The target is an HNH domain-containing protein from Planctomycetota.

Target sequence: MECVKTVVEYSSLLPFQNMSKSDDCPENRCGLCGRTGVRTTAHHLIPRAVHRKRRFRERYGLEEMRRRKVDLCRLCHRAVHELIPSERELAENYSTITALLRHADIARHVAWAGKQKSR

Starting nanobody, numbered sequentially along its chain: QVQLVESGGGVVQPGRSLRLSCAASGSILFLVSMGWYRQAPGKQRELVASIISVTGDTNYADSVKGRFTISRDNSKNTMYLQMNSLKPEDTAVYYCYARALVGENVERAYTQNYWGQGTQVTVSS

Structure prediction before any mutation:
């Protein structure tokens, strides 16, 4: 399975369809807002900045901290860091998508982002 | 797989009330929000009302404020739309909508949008 995108005006065509067969590619879906056909980047649910700290290494284990990622669209990736700027807070209380969705400002953002997709 | 089932649509006279229900079923890890959209003949689908699960925050289209009330049964994945003082311009197909986190477990989960098949509401003499 290849996540190869043919990129002549690709961005102008993606919002309307999934004809590219790249729909089999997990990177084409935002893990927070669920939008498809958007560029995503990996978010470390447990930020790398805390991976050396004994408290978090004992709580999660280093391998789990490295593995726990989610693909987010630019809008959601920015929102997570803007709404929860403390990397310690992210690691402590918001290290899963479910935990993020319990955050009131994250929940409001995700509800708003869904309206922006409109189909 | 998640399914949304609407009920409560029908034909009523102007000024009367109607209550829509939407039940969500299936493997839902987390219900983010639910709401109602409507589409009248020849018009675009529009938001009517929505509710955010964790906060209880509601949002209404200006055209229905004060007449319609969205609510949830906290013990069920069921949402209601109480529609009072109905007008002919409320005639439309009403669609239940939900945003939910789904997947086989929380590590591989993602948020998706789900739509019901719609229920007709007709307000006429």
């Amino acid at each position: 399975m290849e996540c190869v995108k043919t990129v002549v005006e690709y961005s102008s065509l993606l919002p309307f369809q999934n004809m590219s067969k790249s729909d089999d590619c997990p990177e084409n879906r935002c893990g927070l807002c669920g939008r498809t056909g958007v560029r995503t980047t990996a978010h470390h649910l447990i930020p790398r900045a805390v991976h050396r700290k004994r408290r978090f290494r004992e709580r999660y284990g280093l391998e789990e901290m490295r593995r726990r990622k989610v693909d987010l669209c630019r809008l959601c990736h920015r929102a997570v860091h803007e709404l929860i700027p403390s990397e310690r807070e992210l690691a402590e209380n918001y290290s899963t998508i479910t935990a993020l969705l319990r955050h009131a400002d994250i929940a409001r953002h995700v509800a708003w982002a869904g309206k922006q997709k409109s189909r | 797989q998640v399914q949304l089932v609407e009920s409560g649509g029908g034909v009523v006279q102007p000024g009367r009330s109607l209550r829509l229900s939407c039940a969500a079923s299936g493997s839902i890890l987390f219900l983010v929000s639910m709401g109602w959209y409507r589409q009248a003949p020849g018009k675009q689908r529009e938001l009517v009302a929505s509710i955010i699960s964790v906060t209880g925050d509601t949002n209404y289209a200006d055209s229905v404020k004060g007449r319609f009330t969205i609510s949830r049964d906290n013990s069920k994945n069921t949402m209601y739309l109480q529609m009072n003082s109905l007008k002919p311009e409320d005639t439309a197909v009403y669609y239940c909508y939900a945003r939910a986190l789904v997947g086989e477990n929380v590590e591989r989960a993602y948020t998706q949008n789900y739509w019901g098949q719609g229920t007709q509401v007709t307000v006429s003499s």

Every structure and binding verdict here comes from prediction, and none has been measured.

In the first trial, with p.Arg99Ala in CDR3, the binder appears to outbind the starting design. Its arginine hydrogen-bonds to the backbone of target Cys33 and Val110, whereas alanine makes no lasting contact. The pose shifts, and binder Arg108 gains a salt bridge to target Glu64. Perhaps removing a long side chain lets the loop settle better. This becomes our working design.

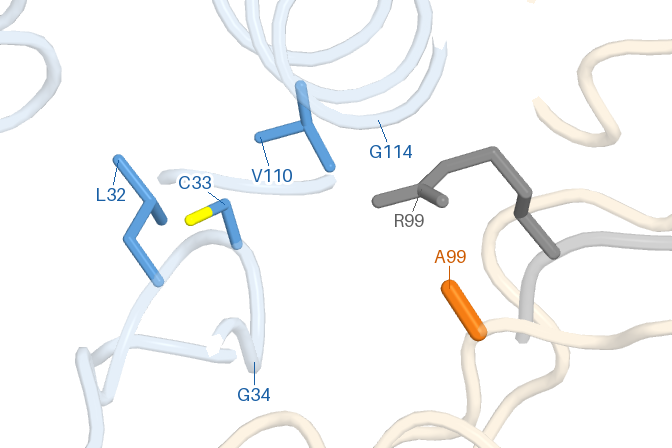
Here is p.Arg99Ala near target Cys33, Val110 and Gly114, with the old side chain gray, the new one orange and target residues blue. Each close-up shows one of several predicted models, with close polar atoms joined by dashes; the discussion ignores those that don't recur across predictions.

Next, p.Glu107Tyr in CDR3 probably impairs binding. The glutamate only grazes target Arg68 and Thr96, while tyrosine rests against both. However, binder Val106 loses target Thr98, which may offset the extra packing. We leave this swap out.

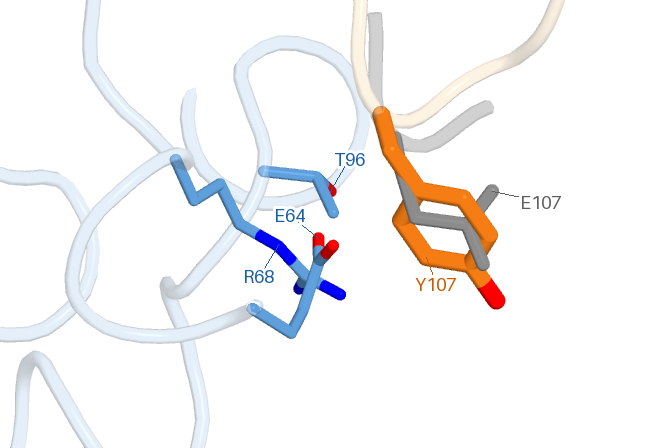
The swap p.Glu107Tyr is shown with target Glu64, Arg68 and Thr96.

I'd call p.Leu101Ser, also in CDR3, a heavy loser for predicted binding. The binder's leucine lies against Ile97, Thr98 and Leu101 of a target helix, and with serine no reliable pose emerges. A small polar group presumably cannot cover that largely hydrophobic patch. Leucine stays.

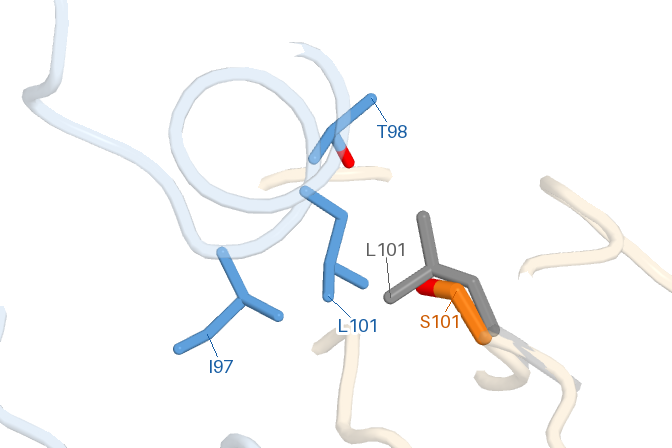
Here p.Leu101Ser is laid onto the earlier pose, beside target Ile97, Thr98 and Leu101.

With p.Gln112Tyr and p.Asn113His together in CDR3, the binder is predicted to outbind the working design. Tyrosine, like glutamine, leans on target Arg29, but offers it a broad aromatic face. Histidine keeps the asparagine's hydrogen bond to the backbone of target Cys33, drops the one to Gly34, and reaches Arg35 and Gly114. This trial cannot divide the credit, and both swaps carry forward.

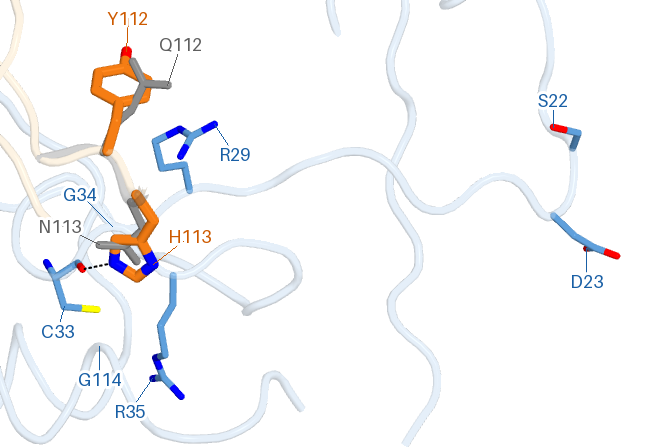
The swaps p.Gln112Tyr and p.Asn113His appear with target Arg29, Cys33, Gly34, Arg35 and Gly114.

Pairing p.Ile52Val in CDR2 with p.Arg108Tyr in CDR3 probably impairs binding severely. Binder Ile52 sits against target Arg108 and Ala111, and the binder's own Arg108 pairs with target Glu64. The variant cannot be placed with confidence. Reduced packing, the missing charge or both could be responsible, and we keep neither swap.

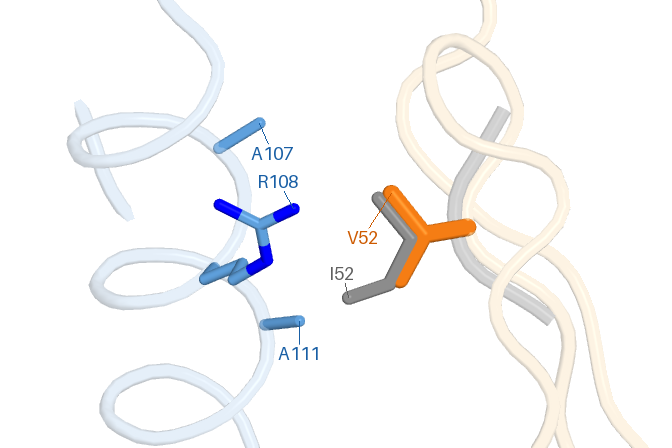
Here p.Ile52Val is overlaid on the earlier pose, with target Ala107, Arg108 and Ala111.

I'd rate p.Asn59Lys in CDR2 with p.Thr111Asp in CDR3 a major loser for expected binding. Binder Asn59 just brushes target Lys115, while binder Thr111 nestles along the target loop from Gly31 to Gly34, hydrogen-bonding to its backbone. No dependable pose remains. Lysine might repel target Lys115, and aspartate might be costly to bury against the loop. Both are discarded.

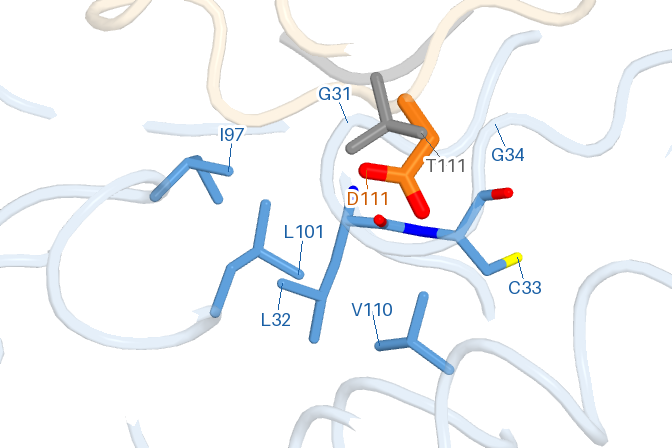
The swap p.Thr111Asp is laid onto the earlier pose, by the target loop from Gly31 to Gly34.

With p.Asp57Glu in CDR2 and p.Glu107Tyr in CDR3, the modelled binder appears to outbind the working design. Glutamate retains the aspartate's salt bridge to target Arg108 and, being longer, also packs against it. At binder position 107, tyrosine keeps the contact with target Arg68 and adds Thr96. Tyrosine alone fared worse earlier, but the background has changed, so we cannot simply credit the glutamate. Both join the working design.

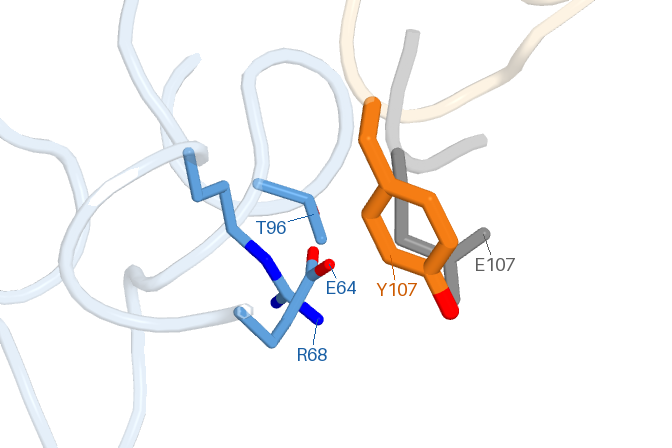
This view shows p.Glu107Tyr among target Glu64, Arg68 and Thr96.

Then p.Ala99Leu probably makes no real difference to binding. Leucine reaches target Val110, where alanine has no steady partner, but binder Tyr110 loses its packing against target Asp71. Filling this space seems to offer no net benefit, so alanine remains.

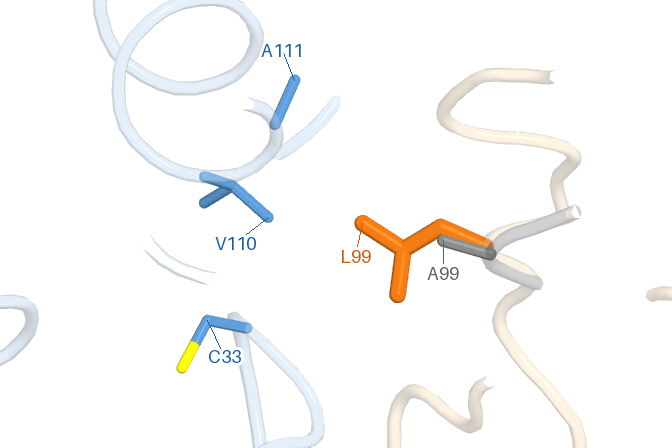
The swap p.Ala99Leu is drawn with target Cys33, Val110 and Ala111.

I'd call p.Val32Gln in CDR1 with p.Ser50Thr in CDR2 a big loser for predicted binding. The valine sits against target Leu101, whereas glutamine merely skims it and nearby hydrophobic residues. Threonine gives up the serine's faint touch on target Lys115. The pose moves, and binder Ile52 leaves target Arg108. A polar amide may suit this greasy surface poorly, though the swaps are not separated. Neither is kept.

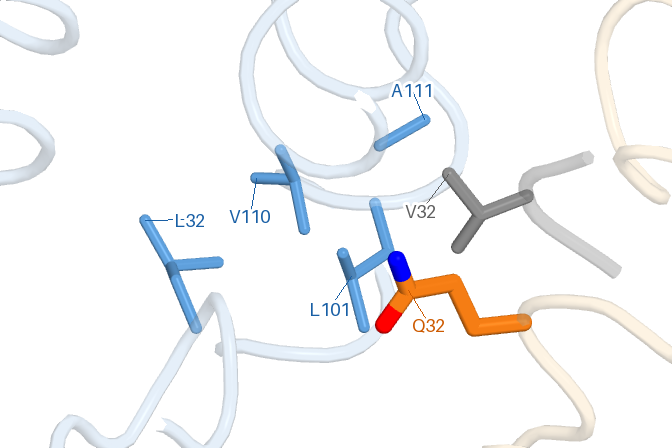
Here is p.Val32Gln with target Leu32, Leu101, Val110 and Ala111.

With p.Val32Ala and p.Leu101Gly, the binder is expected to underperform the working design by a wide margin. Both original side chains press on target Leu101, and without them there is no convincing pose. Stripping that hydrophobic cover is a plausible cause, and glycine may also loosen CDR3. We drop the pair.

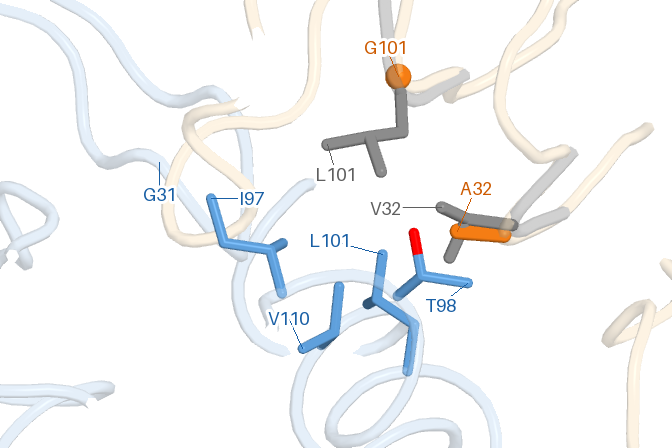
The swaps p.Val32Ala and p.Leu101Gly are superimposed on the earlier pose, near target Ile97, Thr98, Leu101 and Val110.

The reversal p.Tyr112Gln probably impairs binding greatly. Glutamine still meets target Arg29, but binder Tyr110 loses its hydrogen bonds to target Asp71, and binder Phe30 leaves target Thr98. Because this swap comes alone, it shows that the tyrosine matters, perhaps by bracing the loop against the arginine. Tyr112 stays in the binder.

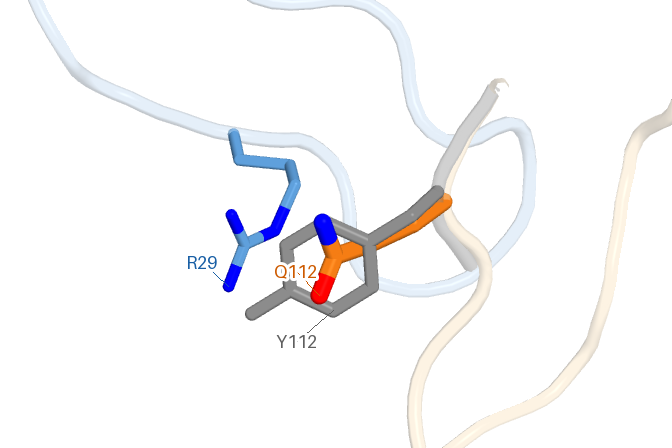
The swap p.Tyr112Gln is shown beside target Arg29.

I'd call p.Leu101Val a winner for computed binding. Valine keeps target Thr98 but gives up the leucine's contacts with Ile97 and Leu101. Meanwhile, binder Leu29 reaches target Thr98, binder Val106 meets Thr96, and binder Tyr107 hydrogen-bonds to Glu64. Given the serine result, my inference is that this site needs hydrophobic character, and that a compact form lets its neighbors fit better. Valine enters the working design.

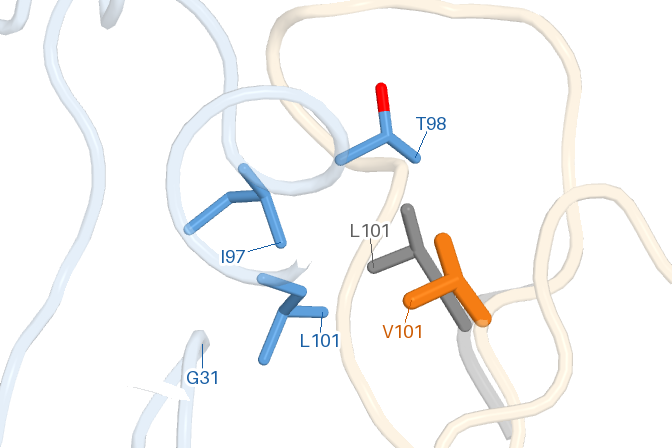
Here p.Leu101Val appears with target Gly31, Ile97, Thr98 and Leu101.

With p.Tyr107Phe in place, the binder appears to match the working design in predicted binding. Removing the hydroxyl ends the hydrogen bonds to target Glu64 and Arg67, while the ring stays on Arg68 and picks up Thr96. Those bonds therefore look dispensable, although we retain tyrosine.

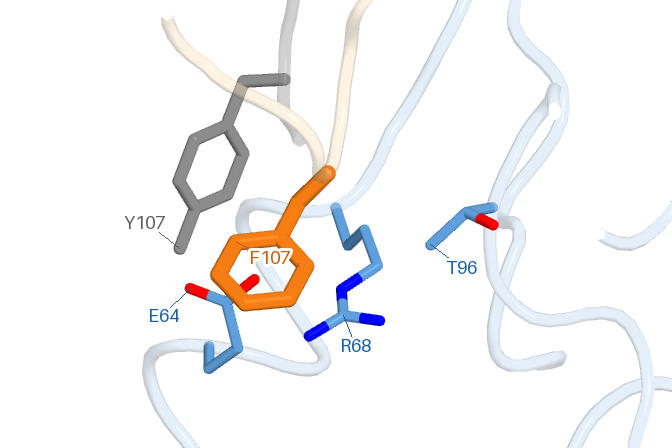
For p.Tyr107Phe, the old binder is laid onto the new pose, with target Glu64, Arg68 and Thr96.

In CDR1, p.Leu29Val probably leaves binding about the same. Leucine rests on target Thr98, which the shorter valine hardly reaches, and binder Val101 slips off that threonine too. These contacts seem to contribute little, and the working design is unchanged.

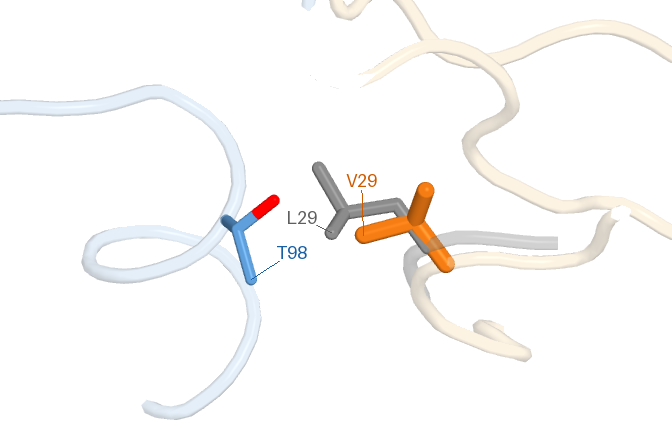
The swap p.Leu29Val is drawn next to target Thr98.

I'd judge p.Phe30Asp in CDR1 with p.Tyr112Asn in CDR3 a severe loser for predicted binding. Binder Phe30 covers target Thr98, Leu101 and Arg102, and binder Tyr112 lies on target Arg29. With both rings gone, no trustworthy pose is found. Losing the tyrosine was already costly alone, so the aspartate's share is unknown. We keep both rings.

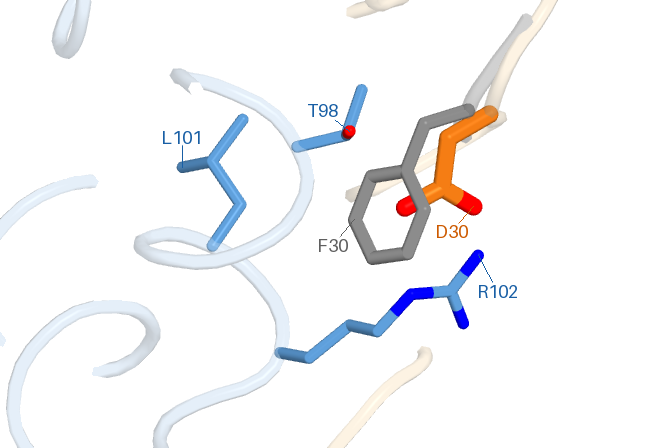
Here p.Phe30Asp is laid onto the earlier pose, against target Thr98, Leu101 and Arg102.

With p.His113Asn, the binder is predicted to roughly match the working design. Asparagine preserves the hydrogen bond to the backbone of target Cys33, adds one to Gly34 and loses the histidine's contact with Gly114. This suggests that the earlier paired gain owed more to binder Tyr112. Histidine stays.

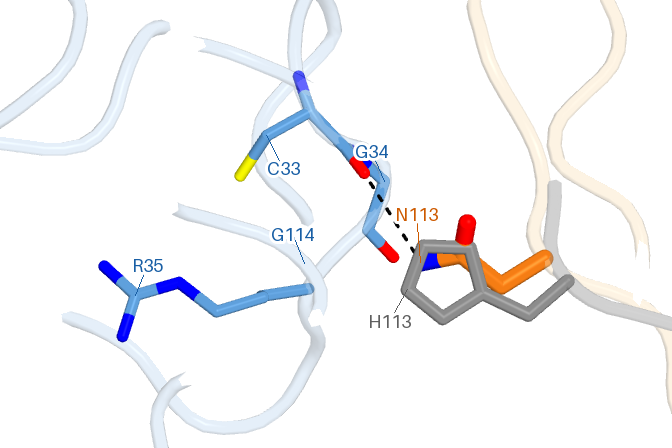
The swap p.His113Asn is shown with target Cys33, Gly34, Arg35 and Gly114.

The best design overall carries p.Asp57Glu, p.Arg99Ala, p.Leu101Val, p.Glu107Tyr, p.Gln112Tyr and p.Asn113His. Its interface is confidently modelled, and it is predicted to bind far better than the start.

Its sequence is: QVQLVESGGGVVQPGRSLRLSCAASGSILFLVSMGWYRQAPGKQRELVASIISVTGETNYADSVKGRFTISRDNSKNTMYLQMNSLKPEDTAVYYCYAAAVVGENVYRAYTYHYWGQGTQVTVSS

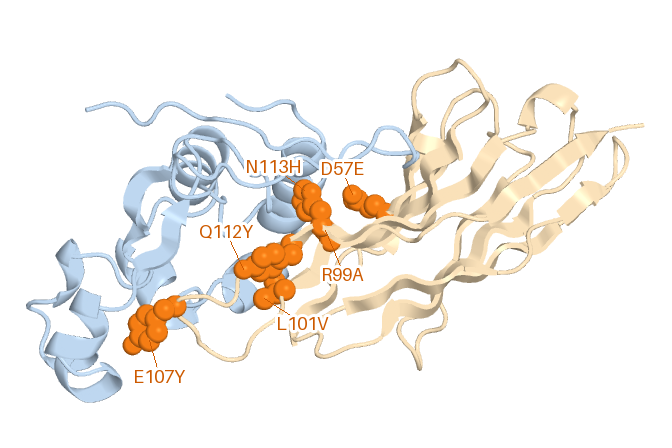
The whole final complex has the target in pale blue, the binder in pale orange and the side chains changed from the start as orange spheres.

So what does this target want? The predictions favor hydrophobic cover for its helix around Thr98 and Leu101, from binder Phe30, Val32 and a compact valine at position 101. Target Arg108 is met by binder Ile52 and an acid at position 57, glutamate in the best design. Along the target's Arg29 to Gly34 loop and Asp71, the predictions favor binder Tyr110, Thr111 and especially Tyr112, with either histidine or asparagine bonding to the backbone from position 113. Binder position 107 accepts tyrosine or phenylalanine, position 29 leucine or valine, and position 99 alanine or leucine.

They disfavor arginine at binder position 99, serine at 101 and loss of the ring at 112. More tentatively, since these swaps came only in pairs, they argue against shrinking or making polar the binder's hydrophobic residues at 30, 32 and 52, replacing its Arg108, or putting a charge at 59 or 111.